The target was a cupin type-2 domain-containing protein from Mesangiospermae.

Target sequence: MLLDNKTGTLEIVDIMPGAEMKVVRESPTLTIVRFKAGSGEPAHHHSFGHDVMVMKGRKRVWNLGKKESYELGEGDYLYTPAGDVHRVKYFEDTEFFIRWDGDWDIVLDEDLETARSEADRELGLGEGGGSK

Starting minibinder sequence: MDETVYDIVIAIAEELGAKNLREIALKNKEEYESLPPLEAVLVLSDLIVYVFAGGEKGHSKENRKRLLALFKRYYEAFNREEEERLRREAAAQ

Here is the predicted structure of the unmutated complex.
């Protein structure tokens, strides 16, 4: 199980503005991700659950379905189930790895703007409370 | 050389009751020190996940700190090697 066989290609994958992702192992998939301070991830979900460990920096992860957020700094761990729609904000240059239950993917919700508005409304944070 | 990643892997494997992991760590002890930084990163990342996904059973404050410190060192070494390799490839065009 440890260090068995499938070293990744080490290709840099452009997943979002301000991000770098390297696939360092393909089976089971392991990726190393870096985001610049001030970056954000629009609402998205994945086909597989995944483990995150923050190695440096600090981010906030909003789980939109649970209406909760988690602040993650160095040494903090979070598991996000498949299908959970989440939003992320990076307050510092942040580096973390992701171990995937299957393979990596990124599935944007229907519309990035829509997902952002609905997240704010459900969390009661923005003017998105749109009084509707 | 006093403290190695293998010692931490073994200690955590014992706390988890993970006998197969412990045997793998013992077997890799010699090779692990000779491995490139990428392979060290892979081993340490897997152990980190197992420690935290298994809950607090295999989780000790000291071992967690040591694991993160070692991962950071190998991660930095890995990135430095990658940066140099990419520069060499670009210059060789």
């Amino acid at each position: 199980m440890l260090l068995d066989n499938k070293t990744g290609t080490l290709e840099i994958v452009d997943i979002m503005p301000g991000a770098e992702m390297k696939v360092v192992r393909e089976s089971p998939t392991l990726t190393i991700v870096r985001f610049k301070a001030g970056s954000g991830e629009p609402a998205h979900h994945h086909s597989f659950g995944h483990d995150v460990m923050v190695m440096k920096g600090r981010k906030r992860v909003w789980n939109l379905g649970k209406k909760e957020s988690y602040e993650l700094g160095e040494g903090d761990y979070l598991y996000t189930p498949a299908g959970d729609v989440h939003r992320v904000k990076y307050f510092e240059d942040t580096e973390f790895f992701i171990r995937w239950d299957g393979d990596w993917d990124i599935v944007l919700d229907e519309d990035l703007e829509t997902a952002r508005s609905e997240a704010d409304r459900e969390l009661g944070l923005g003017e998105g409370g749109g009084s509707k | 050389m006093d403290e190695t990643v293998y010692d931490i892997v073994i200690a955590i494997a014992e706390e988890l009751g993970a006998k197969n992991l412990r045997e793998i760590a013992l077997k890799n002890k010699e090779e692990y020190e000779s491995l490139p930084p990428l392979e060290a990163v892979l081993v340490l990342s897997d152990l980190i996940v197992y420690v935290f996904a298994g809950g607090e059973k295999g989780h000790s404050k000291e071992n967690r700190k040591r694991l993160l410190a070692l991962f950071k060192r190998y991660y930095e070494a890995f990135n430095r090697e990658e940066e140099e390799r990419l520069r060499r490839e670009a210059a060789a065009q």

All structures and binding outcomes described here were predicted by computation, and none was measured in an assay.

## Design 1: Ile48Lys

Ile48, in helix 3 of the binder, rested against the target's Met53 and Phe97. The affinity of the Ile48Lys variant was estimated to be far lower than that of the running best, at this stage the starting sequence. No reliable bound arrangement emerged, probably because a charged side chain was costly to bury against these hydrophobic residues.

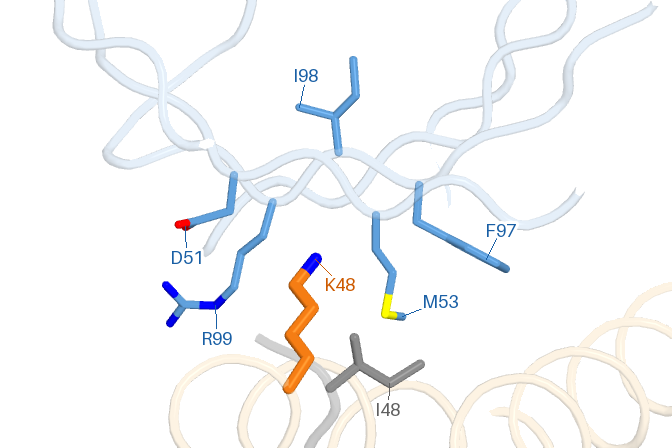
Ile48Lys beside target Met53 and Phe97, with the old side chain in gray, the new one in orange and target residues in blue. Throughout, dashed lines are the polar contacts of just the one model drawn; the text follows the consensus of the predictions, so the two can differ.

## Design 2: Arg64Gln and Phe78Lys

In binder helix 4, Arg64 had no stable partner, whereas Phe78 lay against target Leu10 and Val24. With Arg64Gln and Phe78Lys, the design was predicted to bind less strongly than the running best. Gln64 also lacked a partner, and Lys78 only grazed target Ile32. Lost aromatic packing was the likelier cause, although neither mutation was tested alone.

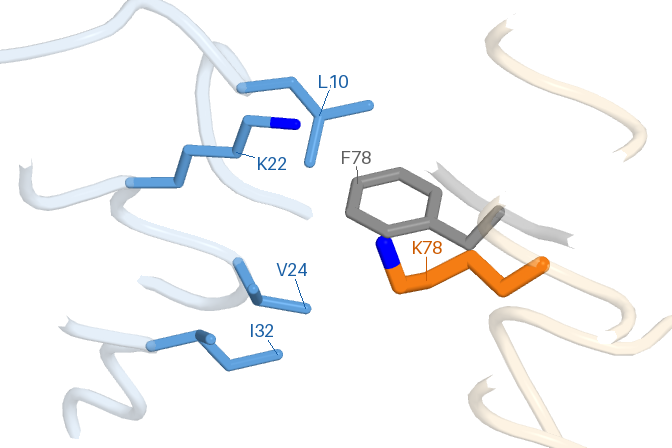
Phe78Lys with target Leu10, Val24 and Ile32.

## Design 3: Asp46Glu and Ala53Ile

In binder helix 3, Asp46 formed salt bridges with target Arg25 and Arg99, and Ala53 touched target Tyr77. Asp46Glu with Ala53Ile merited attention because the pair was predicted to impair binding severely. Glu46 bridged only to Arg99 and Ile53 lost Tyr77, although binder Lys72 gained a hydrogen bond to the backbone of target Met55. The longer acid may have been poorly placed to engage both arginines.

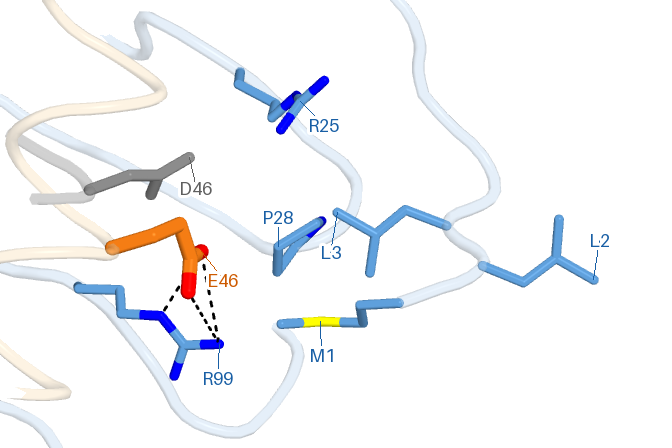
Asp46Glu with target Arg25 and Arg99.

## Design 4: Asp46Asn and Tyr75His

Asp46Asn neutralized the binder's partner for those arginines, while Tyr75His replaced a helix 4 ring that contacted target Ile32, Met55 and Glu95. Affinity was estimated to fall far below that of the running best. Asn46 made only glancing contacts, and His75 kept Met55 and a hydrogen bond to Glu95 but lost Ile32. Both the missing charge and the smaller ring could have contributed.

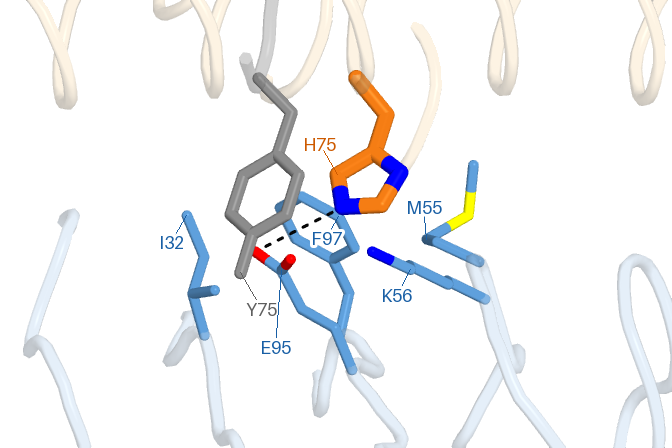
Tyr75His with target Ile32, Met55 and Glu95.

## Design 5: Val9Ser

Val9, in binder helix 1, made no persistent contact with the target. When modelled, the Val9Ser variant bound more strongly than the running best, which it replaced. Ser9 had no target partner either, so the contacts did not explain the gain.

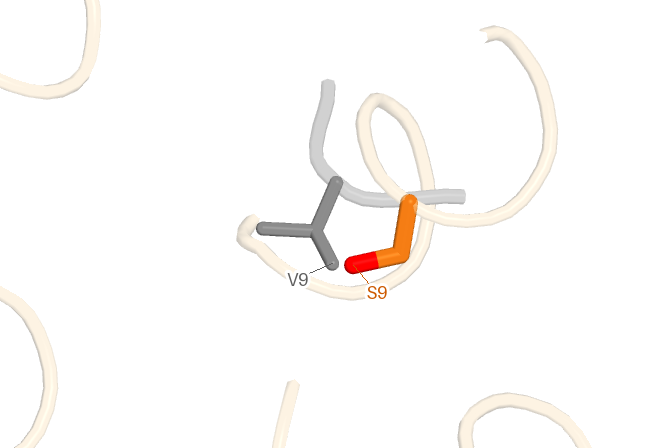
Val9Ser, with no target residue near enough to be drawn.

## Design 6: Phe52Arg and Tyr75Trp

Phe52, in binder helix 3, lay against target Met53 and Tyr77, while binder Tyr75 engaged target Ile32, Met55 and Glu95. Phe52Arg with Tyr75Trp was of interest because it left predicted binding about the same, and the pair was not retained. In a shifted pose, Arg52 formed salt bridges with target Asp51 and Asp101 but approached the like-charged Arg99. Trp75 lost the Glu95 hydrogen bond and reached target Lys22 and Val24. Gains and losses plausibly cancelled.

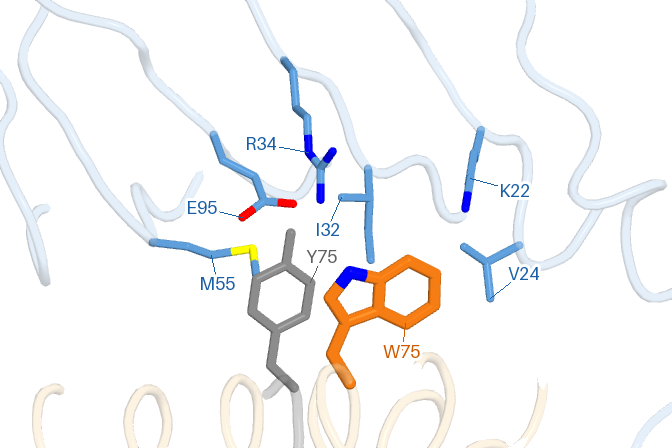
Tyr75Trp with target Lys22, Val24, Ile32, Met55 and Glu95.

## Design 7: Asp7Glu and Glu82Asp

Asp7, in binder helix 1, had no lasting target contact, and Glu82, in helix 4, formed a salt bridge with target Lys22. With Asp7Glu and Glu82Asp, estimated affinity exceeded that of the running best, and both were carried forward. Asp82 kept the bridge, binder Arg85 settled against target Leu10, and binder Leu68 left target Gly75. The shorter acid may have seated helix 4 better, but its effect was not isolated.

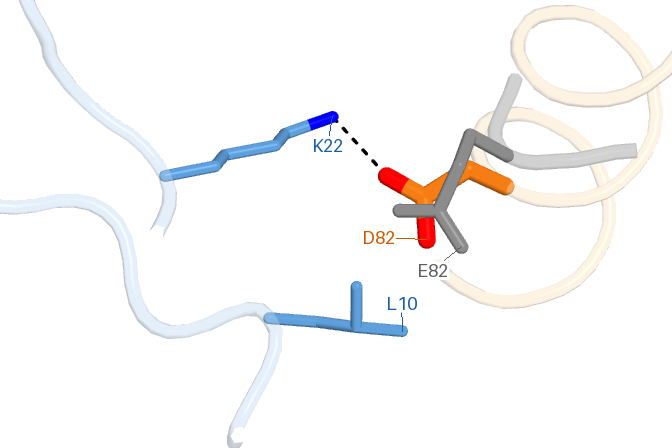
Glu82Asp with target Leu10 and Lys22.

## Design 8: Ile48Val and Ala53Met

Ile48Val shortened a binder side chain lying on target Met53 and Phe97, and Ala53Met enlarged one that just brushed target Tyr77. The variant was computed to bind less strongly than the running best. Both positions kept their partners and some packing appeared elsewhere, so the contacts offered no clear explanation. Valine may have filled the hydrophobic site less completely.

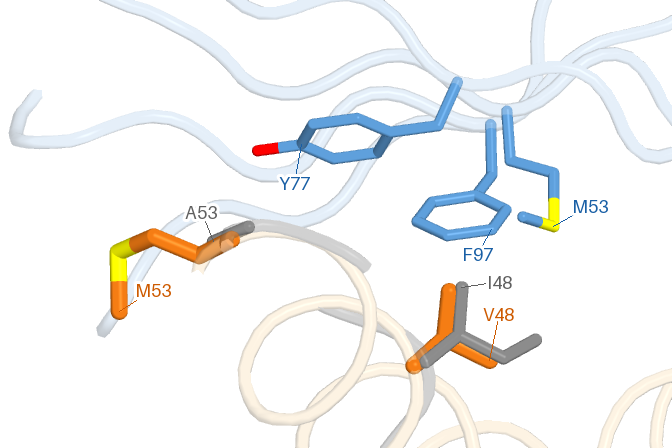
Ile48Val and Ala53Met with target Met53, Tyr77 and Phe97.

## Design 9: Tyr75Ala

Binder Tyr75 covered target Ile32 and Met55 and hydrogen-bonded to Glu95. Tyr75Ala was informative because it was predicted to weaken binding greatly. Ala75 retained only Met55, the binder shifted, and its Leu42 parted from target Val24. This single mutation suggested that the large ring anchored helix 4 on the target's strands, a role that tryptophan may also have filled in design 6.

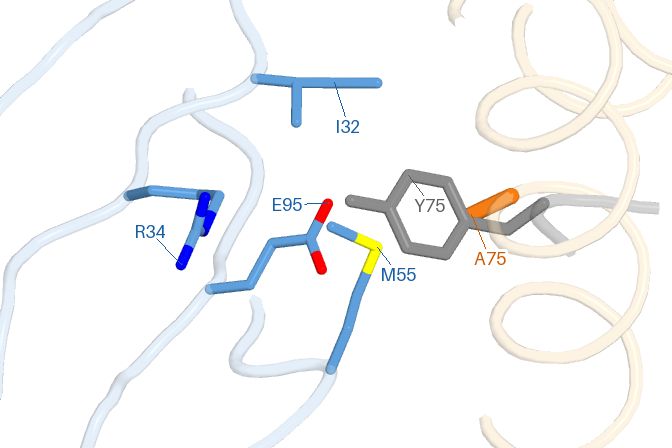
Tyr75Ala with target Ile32, Met55 and Glu95.

## Design 10: Asn28Met

Asn28, in binder helix 2, had no regular partner on the target. The estimated affinity of Asn28Met was close to that of the running best, which remained in place. Met28 likewise found no partner, and a new contact between binder Ile24 and target Leu2 apparently added little.

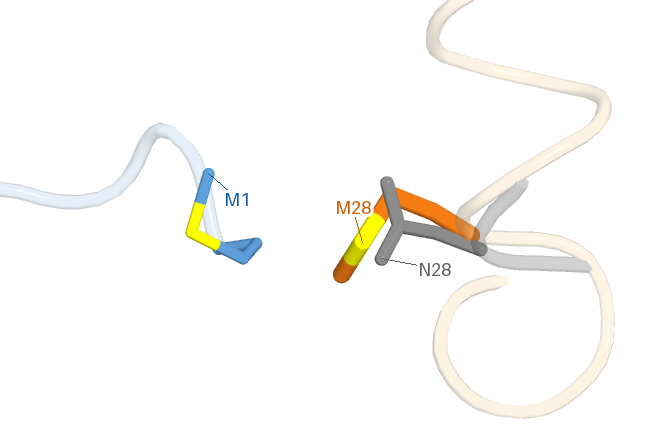
Asn28Met with target Met1.

## Design 11: Glu31Gln

Glu31Gln removed the charge from another binder helix 2 residue lacking stable target contacts. The variant was predicted to bind about as strongly as the running best and was not kept. Gln31 leaned on Leu3 in the target's N-terminal loop, where extra packing again seemed to matter little.

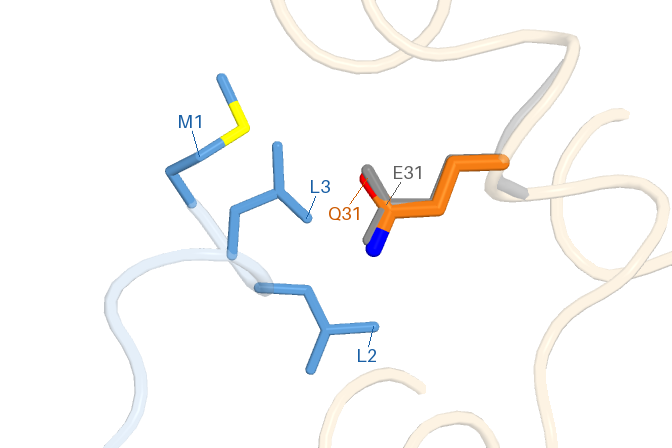
Glu31Gln with target Met1, Leu2 and Leu3.

## Design 12: Asp46Ala

Asp46Ala removed the binder carboxylate that bridged target Arg25 and Arg99. The mutation deserved notice because, on its own, it impaired predicted binding. Ala46 scarcely reached Arg99, and the binder moved. Its Ser45 gained a hydrogen bond to Arg99, while its Leu42, Ser45 and Ile48 lost target Val24, Leu30 and Phe97, respectively. The salt bridges therefore appeared to position helix 3 as well as attract it.

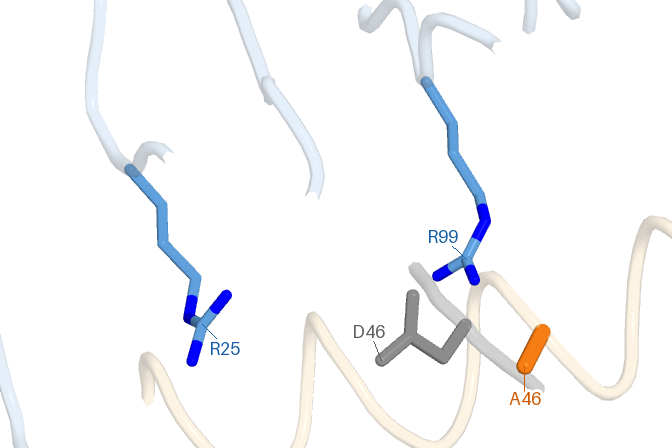
Asp46Ala with target Arg25 and Arg99.

## Design 13: Asp46Asn and Phe78Leu

Binder Asp46 paired with the two target arginines, and Phe78 now rested on target Leu10 and Ile32. With Asp46Asn and Phe78Leu, affinity was estimated to be far lower than that of the running best. Asn46 offered only a hydrogen bond to Arg99, and Leu78 merely skimmed target Lys22 and Val24. The pose changed, separating binder Asn79 and Arg85 from target Arg34 and Leu10. Weakening both helices at once probably outweighed new contacts with target Ile32 and Met55.

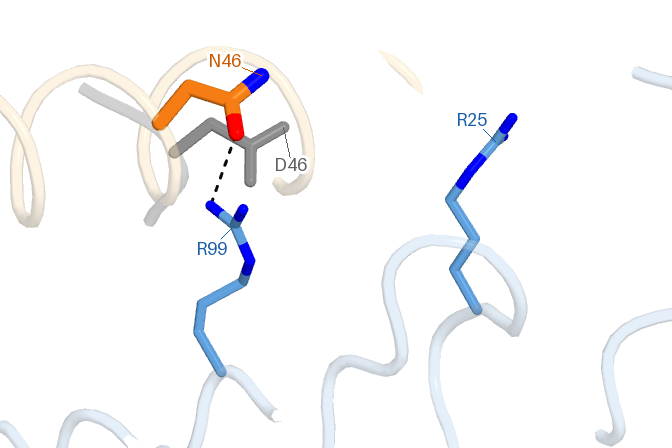
Asp46Asn with target Arg25 and Arg99.

## Design 14: Leu16Ser and Phe71Met

Leu16, in binder helix 1, had no consistent target contact, while Phe71, in helix 4, sat against target Met55 and Phe97. With Leu16Ser and Phe71Met, the design was predicted to bind more strongly than the running best and succeeded it. Met71 kept both partners, Ser16 had none, and binder Leu68 regained target Gly75. Flexible methionine may have fitted this surface better, though the gain could not be assigned to either mutation.

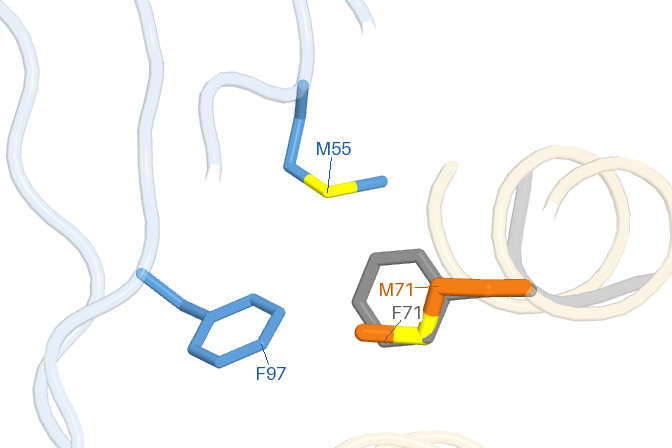
Phe71Met with target Met55 and Phe97.

## Design 15: Leu42Val and Phe52Ala

In binder helix 3, Leu42 contacted target Val24 and Arg25, and Phe52 contacted target Met53 and Tyr77. Leu42Val with Phe52Ala was instructive because the pair reduced predicted binding. Val42 kept only Arg25 and Ala52 only Tyr77, and in the altered pose binder Tyr75 lost target Glu95. The smaller side chains presumably left too little hydrophobic bulk to hold the original arrangement.

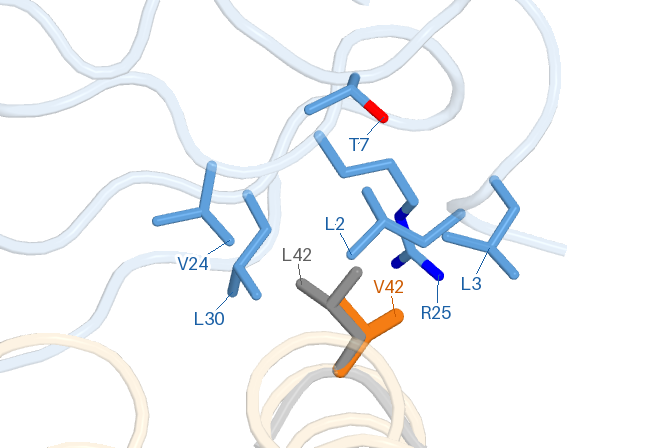
Leu42Val with target Val24, Arg25 and Leu30.

## Design 16: Leu42Asp and Asp82Gln

Leu42Asp placed a charge where the binder met target Val24 and Arg25, and Asp82Gln neutralized its partner for target Lys22. Estimated affinity was lower than that of the running best. Asp42 formed a salt bridge with Arg25 but lay against the target's nonpolar Val24 and Leu30. Gln82 exchanged its bridge for a hydrogen bond to the backbone of target Gly8, and binder Arg85 lost target Leu10. Either partial burial of the acid or the losses on helix 4 could have been responsible.

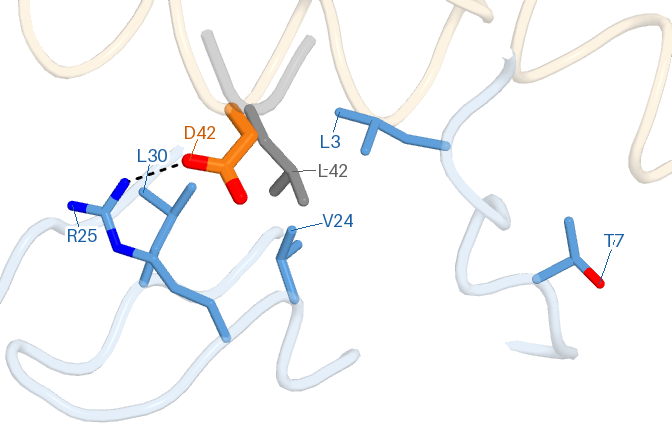
Leu42Asp with target Val24, Arg25 and Leu30.

## Design 17: Lys72Thr

Lys72, in binder helix 4, formed a salt bridge with Glu74 in a target loop. The Lys72Thr variant was computed to bind about as strongly as the running best and was not adopted. Thr72 lightly touched target Met55, and binder Arg85 gained a hydrogen bond to the backbone of target Leu10. The lost bridge was probably either minor or offset by this bond.

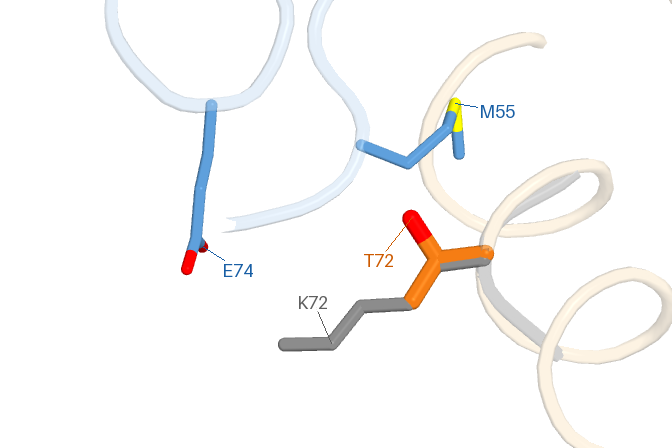
Lys72Thr with target Met55 and Glu74.

## Design 18: Ala53Met and Met71Ile

Binder Ala53 only just reached target Tyr77, and binder Met71 lay on target Met55 and Phe97. Ala53Met with Met71Ile warranted attention because predicted binding fell sharply. The new methionine found no stable partner, and Ile71 kept both contacts, but binder Ser45 and Val49 lost target Phe97 and Asp51, respectively. The β-branched isoleucine may have fitted poorly, although enlarging binder position 53 had also accompanied earlier losses.

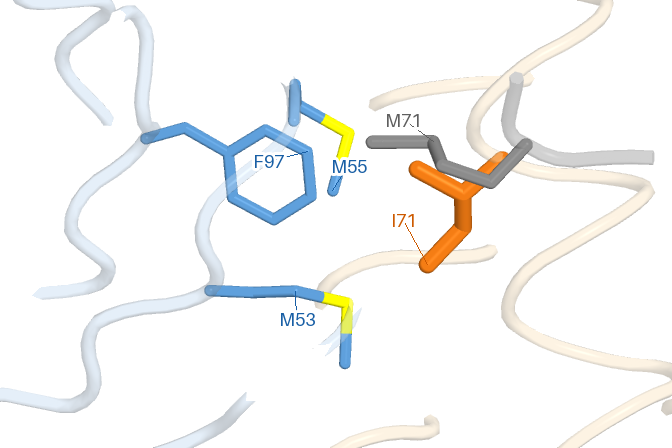
Met71Ile with target Met53, Met55 and Phe97.

## Design 19: Asp46Thr and Glu76Gln

Binder Asp46 bridged target Arg25 and Arg99, whereas Glu76, in helix 4, made marginal contact with target Lys56. With Asp46Thr and Glu76Gln, affinity was estimated to be far below that of the running best. Thr46 made only a hydrogen bond to Arg99, Gln76 had no partner, and binder Leu42 lost target Val24. Given design 12, the missing salt bridges probably accounted for at least part of the decline.

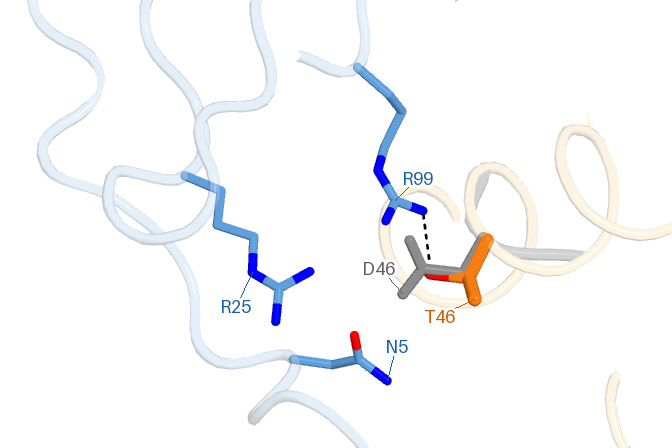
Asp46Thr with target Asn5, Arg25 and Arg99.

## The final design and the target's preferences

Design 14 was the best overall, and its predicted binding was far stronger than that of the starting sequence. It carried Asp7Glu, Val9Ser, Leu16Ser, Phe71Met and Glu82Asp, and its interface was modelled with confidence.

Final sequence: MDETVYEISIAIAEESGAKNLREIALKNKEEYESLPPLEAVLVLSDLIVYVFAGGEKGHSKENRKRLLALMKRYYEAFNREDEERLRREAAAQ

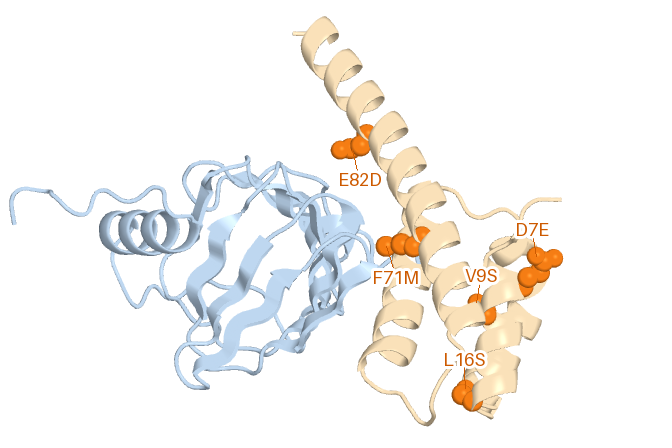
The final complex, with the target in pale blue, the binder in pale orange and side chains that differ from the start as orange spheres.

The predictions favored a binder that laid helices 3 and 4 across the target's strands, combining hydrophobic packing with well-placed acids. On helix 3, they favored aspartate at position 46, facing target Arg25 and Arg99. Every design that replaced it fared worse, even with glutamate, though only alanine was tested alone. They also favored substantial nonpolar side chains at binder positions 42, 48 and 52, covering target Val24, Met53, Tyr77 and Phe97.

On helix 4, the clearest preference was for a large aromatic residue at position 75, against target Ile32 and Met55. Paired mutations gave more tentative support to methionine at 71, phenylalanine at 78 and aspartate at 82, the last opposite target Lys22. The changes to avoid were lysine at binder position 48, loss of Asp46 or the ring at 75 and, less certainly, an acid at 42 or added bulk at 53. Mutations in helix 2 and at position 72 made little difference, whereas every predicted gain included a helix 1 mutation whose role the contacts did not explain.